# Side-chain replacements in a minibinder against a GNAT family acetyltransferase

The target is an acetyltransferase (GNAT) family protein from Bacteroidota.

Target sequence: MENIHFKIAETAQDFEDGKKLFEEYAASLYFDLGFQGFKNELAAISLQYQPPEGALLICIYNKEAVGCAGIRKLSENTAELKRLYVKPAFRRLKIGKELLALAIDTAKKLHYQYIRLDTVPGQEKAQELYHHLGFYTIDAYRHNPIAGTIYMEKKLID

Starting minibinder: MTFSERYLRALNAFKRAKAAGASAEEINRLRRRAWREWKAMVRDENRRSGKKSKLYLELSKSDSGAALLQ

Nothing here has been measured: the structures and the outcomes are all computed predictions.

## K39R

K39R in the binder is predicted to weaken binding to the target. The lysine, on helix 2, forms a salt bridge with target E10, whereas the arginine only grazes it and the pose shifts. The charge is unchanged, so the pairing probably depends on side-chain geometry too. We keep the starting design.

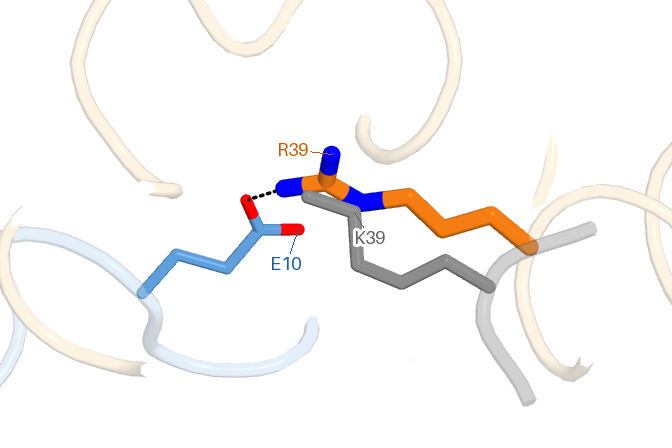
K39R beside target E10, with the old side chain in gray, the new one in orange and the target in blue. Throughout, dashed lines are the polar contacts of just the one model drawn; some don't hold up in repeat predictions, and the text doesn't count them.

## F14I/M41K/K54T

Given F14I/M41K/K54T, the binder is expected to bind far worse. Originally, F14 on helix 1 lies against target P52 and E53, M41 on helix 2 against target K109, and loop residue K54 against target E98. The candidate cannot be placed reliably, so there are no new contacts to read. A lysine facing target K109 could be repelled, but no single replacement can be blamed.

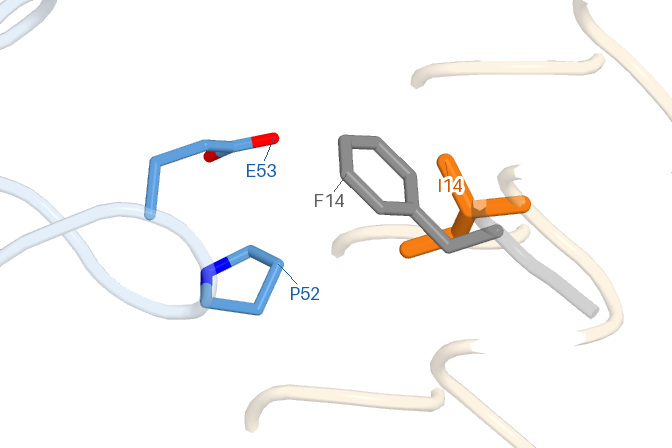
F14I with target P52 and E53.

## L55R

In the L55R variant, the predicted interaction is about as strong as before. This loop leucine rests on target L102 and D105, which the arginine only brushes, while binder S60 gains packing against target E10. Loss and gain may offset each other, and the starting design stays.

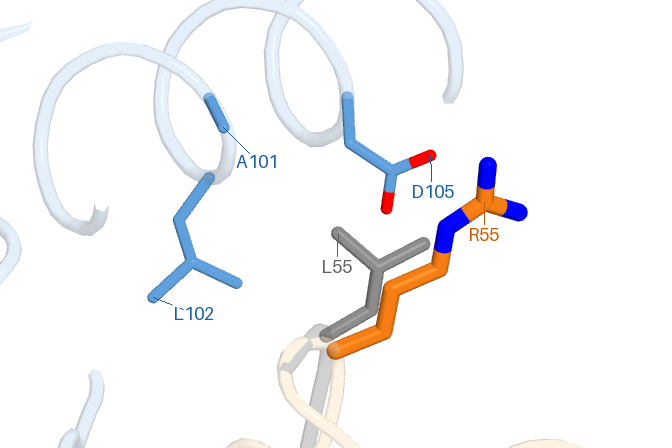
L55R with target A101, L102 and D105.

## L8T/L57G

L8T/L57G strengthens predicted binding and gives the best design so far. Position 8, on helix 1, contacts target H111 with either side chain. In the loop, glycine gives up the leucine's packing against target F6, K7, L57 and L102 and merely skims target I4, H5 and F6.

The pose shifts: binder Y7 trades its contact with target H111 for a hydrogen bond to the backbone of target K109, and binder L11 reaches target L110. The benefit may come from this reseating, though the two replacements are not separated here.

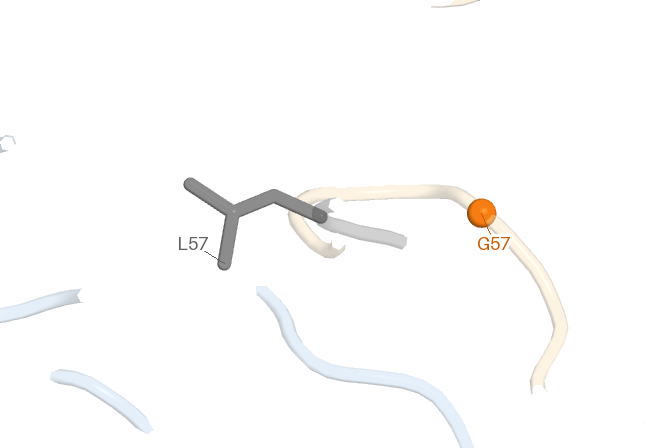
L57G, with the old binder laid onto the new pose and no target residue near enough to draw.

## T8L

If the binder gets its leucine back through T8L, it is expected to bind worse. Both residues touch target H111, but the pose moves and binder L11 loses target L110. With G57 present, then, threonine contributes, perhaps because its smaller side chain lets helix 1 settle better. T8 stays.

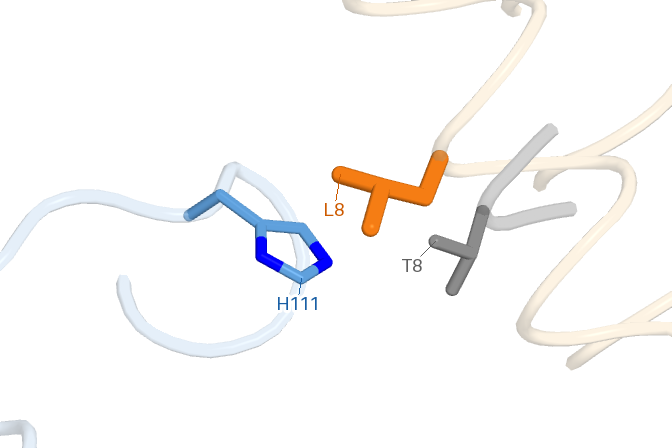
T8L with target H111.

## W35R/L59R/L68D

In the W35R/L59R/L68D candidate, the modelled interaction is weakened. W35, on helix 2, covers target I8, E10 and P51 and hydrogen-bonds to E10; arginine instead bonds to target Q50 and the P51 backbone. In the loop, L59R loses a backbone hydrogen bond to target I4 and packing on I4 and F6. Binder D68 turns a glancing contact with target R91 into a salt bridge, apparently too little compensation in the shifted pose.

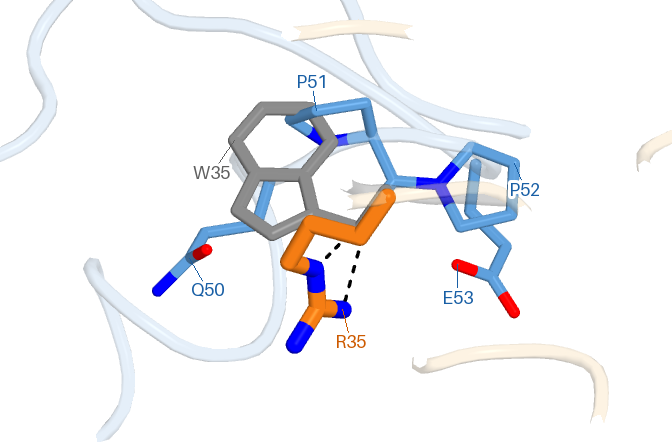
W35R with target Q50, P51, P52 and E53, the old binder laid onto the new pose.

## F14L/D63H/A66L

F14L/D63H/A66L is computed to weaken binding. Leucine at 14 keeps target P52 but not E53, and binder R31 loses both its packing on target P52 and its salt bridge to E53. Loop positions 63 and 66 make only marginal contacts before and after. That points toward the missing aromatic ring, although F14L is not tested alone.

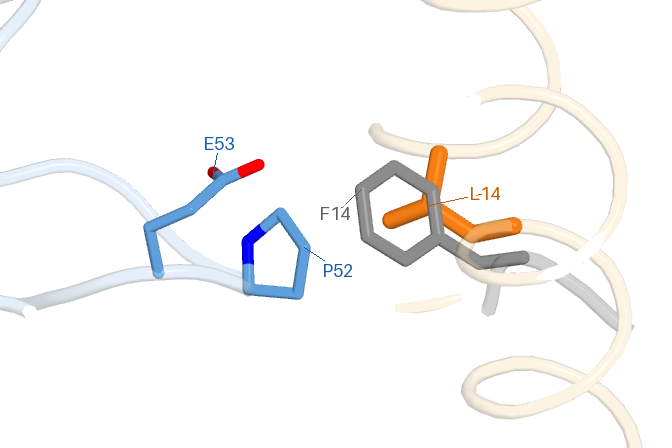
F14L with target P52 and E53.

## G65D/A66W/A67D

With G65D/A66W/A67D, the binder is predicted to bind much as before. A backbone hydrogen bond from G65 to target R92 disappears, as do the alanines' light contacts around target R91, and none of the new residues settles on the target. Binder L55 exchanges packing on target F6 and K7 for a backbone bond to K7. The contacts of positions 65 to 67 seem dispensable, and L8T/L57G remains the best design so far.

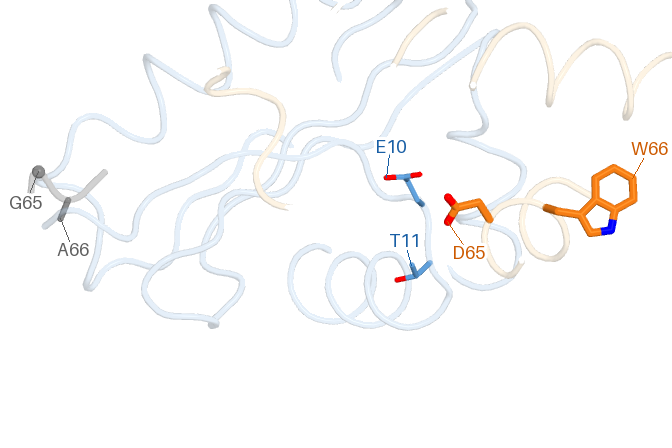
G65D and A66W with target E10 and T11, the old binder laid onto the new pose.

## T8Q/E58S

In the T8Q/E58S variant, the predicted interaction is weaker. Glutamine still contacts target H111, but loop residue E58 packs against and hydrogen-bonds to target N3, which the shorter serine hardly reaches. The pose shifts as well. The lost bond, the larger residue at 8, or both could be responsible.

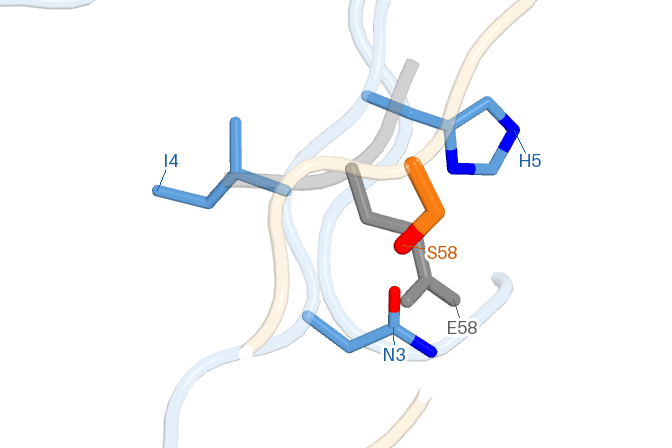
E58S with target N3, I4 and H5.

## W38F

W38F in the binder strengthens predicted binding and is carried forward. On helix 2, the tryptophan sits against target I8, T106, K109 and L110, and phenylalanine keeps all but T106. The pose adjusts, bringing binder V42 onto target K109, while binder L11 and L55 lose target L110 and F6, respectively. The smaller, wholly nonpolar ring probably fits better among these largely aliphatic side chains.

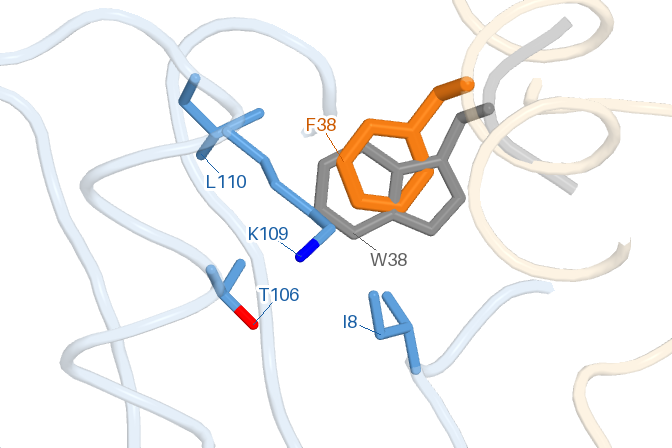
W38F with target I8, T106, K109 and L110.

## L11Y/W35I/L68M

Given L11Y/W35I/L68M, the binder is expected to bind far worse. Tyrosine at 11, on helix 1, retains target P52 and H111. Isoleucine at 35 touches target Q50 and P51 but loses I8 and E10, including a hydrogen bond it has no side-chain donor for. Residue 68 moves from target E10 and T11 to R91, and binder Y7 lets go of target K109. Losing the broad indole is one plausible cause among several.

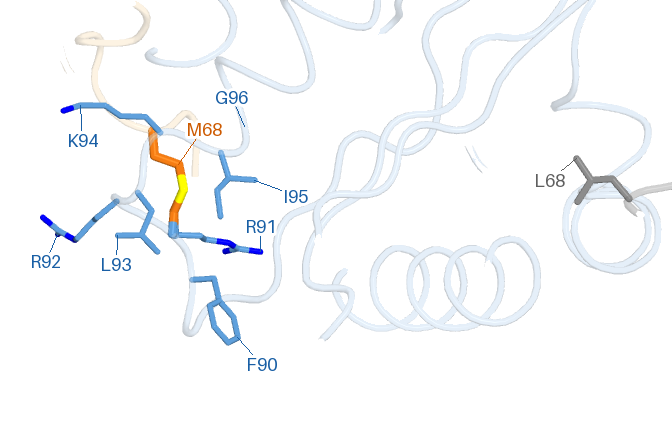
L68M with the target stretch from F90 to G96, the old binder laid onto the new pose.

## F14D/W35Y/L55F

In the F14D/W35Y/L55F candidate, the computed interaction is weakened. Aspartate at 14 removes the ring from target P52 and E53 and puts a negative charge near that glutamate, which is probably unfavorable. Tyrosine at 35 contacts target Q50 and P51 but loses I8 and E10, while phenylalanine at 55 meets target L102 as leucine does. The pose shifts, and none of these replacements is kept.

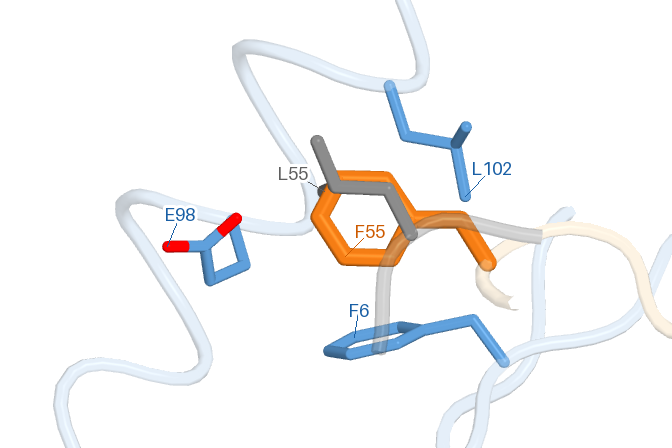
L55F with target F6, E98 and L102.

## G57L

G57L leaves predicted binding about where it is. The glycine grazes target F6; the restored leucine leans on target L102 in a shifted pose, and binder Y56 loses target I8. It looks like an even exchange, and the best design so far keeps G57.

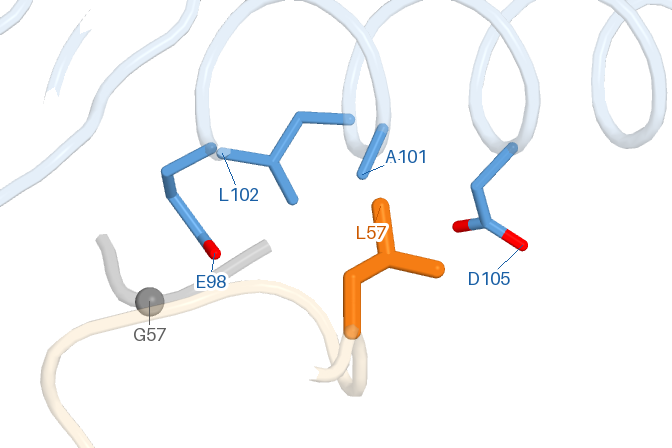
G57L with target E98, A101, L102 and D105, the old binder laid onto the new pose.

## T8L/L55R/G57L

If the binder is given T8L/L55R/G57L, it is predicted to bind better, and this becomes the best design so far. Residue 8 stays on target H111. Residue 55 leaves target L102 to form a salt bridge with target D105, and binder L57 now nestles against the hydrophobic target residues F6, L57 and L102. As the pose shifts, binder Y7 moves from target K109 to P52 and H111.

Singly, in earlier backgrounds, T8L is unfavorable and the other two are neutral. The replacements may therefore depend on one another or on F38, perhaps with arginine vacating the patch that leucine then fills.

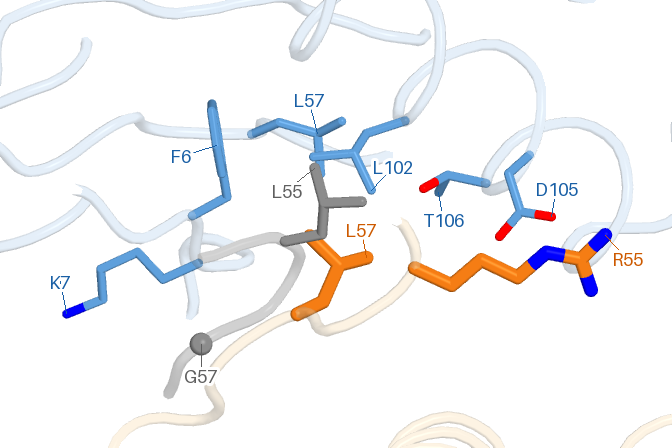
G57L and L55R with target F6, K7, L57, L102, D105 and T106, the old binder laid onto the new pose.

## K54R/A66E

In the K54R/A66E variant, the modelled interaction is preserved without improving, so neither loop replacement is kept. Arginine forms a salt bridge with target E98, which lysine only brushes, and residue 66 loses a faint contact with target E10. A surface salt bridge often gains little over the same charges in water, which may apply here.

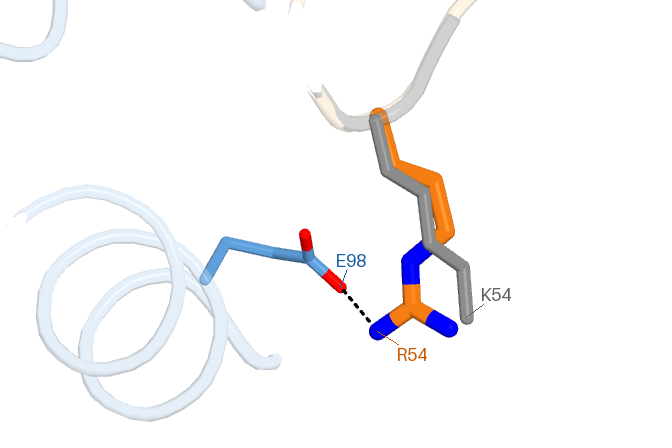
K54R with target E98.

## E45D

E45D leaves computed binding essentially unchanged. On helix 2, either acid packs against target K109 and forms a salt bridge with it. Aspartate also lies near the like charge of target D105, and some binder loop contacts are lost, with no evident net cost. E45 stays.

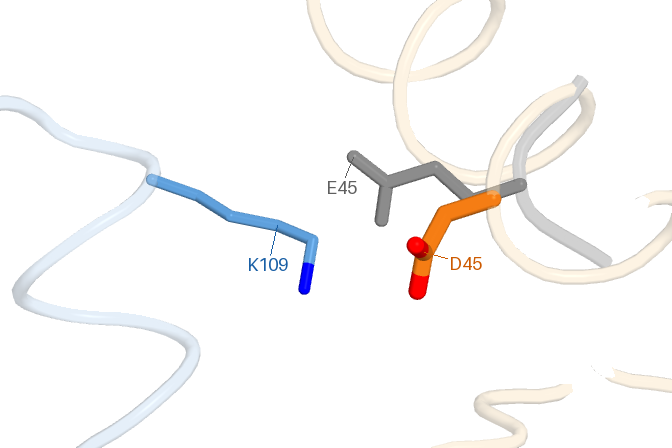
E45D with target K109.

## Y7Q/W35I/L59R

With Y7Q/W35I/L59R, the binder is expected to bind far worse, and in a different pose. On helix 1, glutamine swaps the tyrosine's packing on target P52 and H111 for hydrogen bonds to H111 and the target K109 backbone. Isoleucine at 35 keeps target Q50 and P51 but loses E10, and residue 59 gives up its slight contact with target I8 and E10. The new hydrogen bonds may be a poor substitute for two aromatic surfaces.

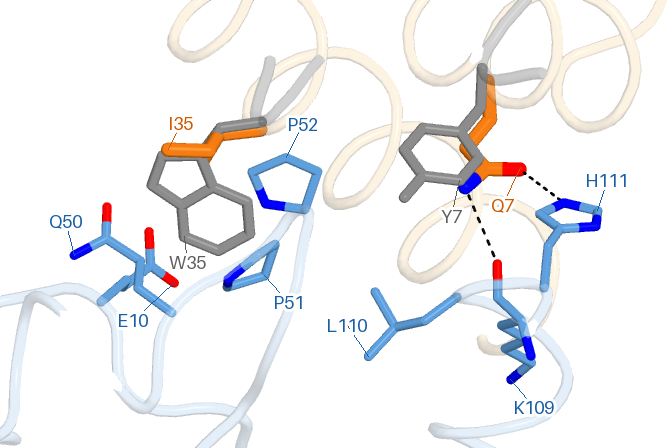
W35I and Y7Q with target E10, Q50, P51, P52, K109, L110 and H111.

## N28L

In the N28L variant, the predicted interaction is preserved. Neither side chain at this helix 2 position makes a lasting contact with the target, which probably explains the indifference. N28 stays.

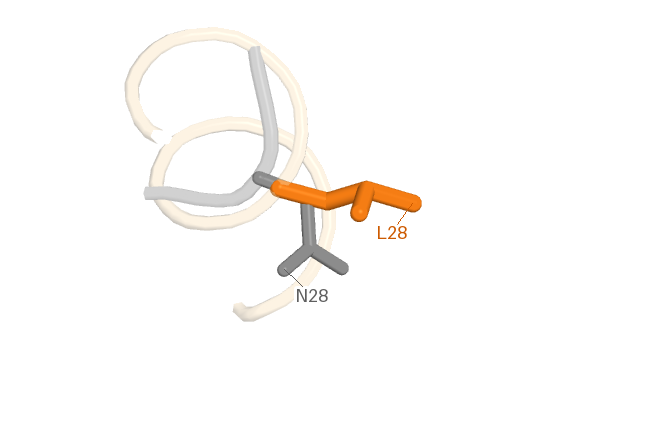
N28L, with no target residue near enough to draw.

## The final design: W38F/L55R

The best design overall comes from the T8L/L55R/G57L candidate. Positions 8 and 57 have returned to leucine, so it differs from the start only by W38F/L55R, yet it is predicted to bind far better, with a confidently modelled interface.

Final sequence: MTFSERYLRALNAFKRAKAAGASAEEINRLRRRAWREFKAMVRDENRRSGKKSKRYLELSKSDSGAALLQ

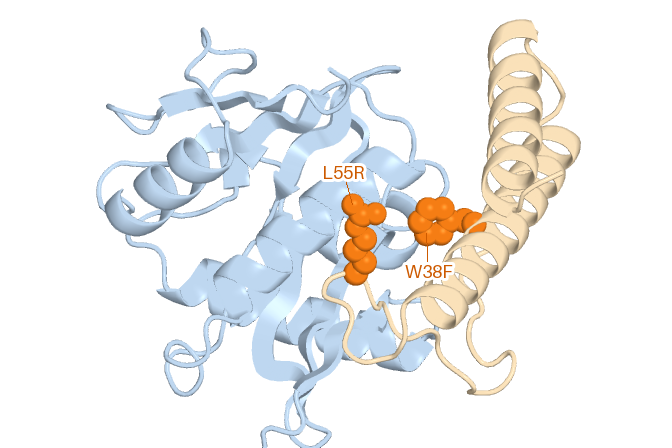
The final complex, with the target in pale blue, the binder in pale orange and the W38F and L55R side chains as orange spheres.

## What this target wants from a binder

The predictions favor nonpolar and aromatic side chains over target P51, P52 and H111, supplied by binder Y7, L8, L11, F14, A34 and W35. Against target I8, K109 and L110, they prefer phenylalanine to tryptophan at binder position 38, an improvement seen with that replacement alone. Complementary charges surround this packing: binder K18 and R31 pair with target E53, binder K39 with target E10, and binder E45 with target K109. Lysine does better than arginine at 39, while either acid serves at 45.

In the loop, the favored arrangement has binder R55 at target D105 together with binder L57 on target F6, L57 and L102, though neither replacement helps alone where it is tried. Binder E58 hydrogen-bonds to target H5 and pairs its backbone with target F6 and I8, and binder S60 and L68 lie against target E10.

The predictions argue against replacing binder F14 or W35. Every candidate that does so fares worse, although each carries other replacements too. An acid facing target E53 also looks unfavorable, and an added salt bridge or hydrogen bond does not by itself promise better predicted binding, least of all when aromatic packing is lost along with it.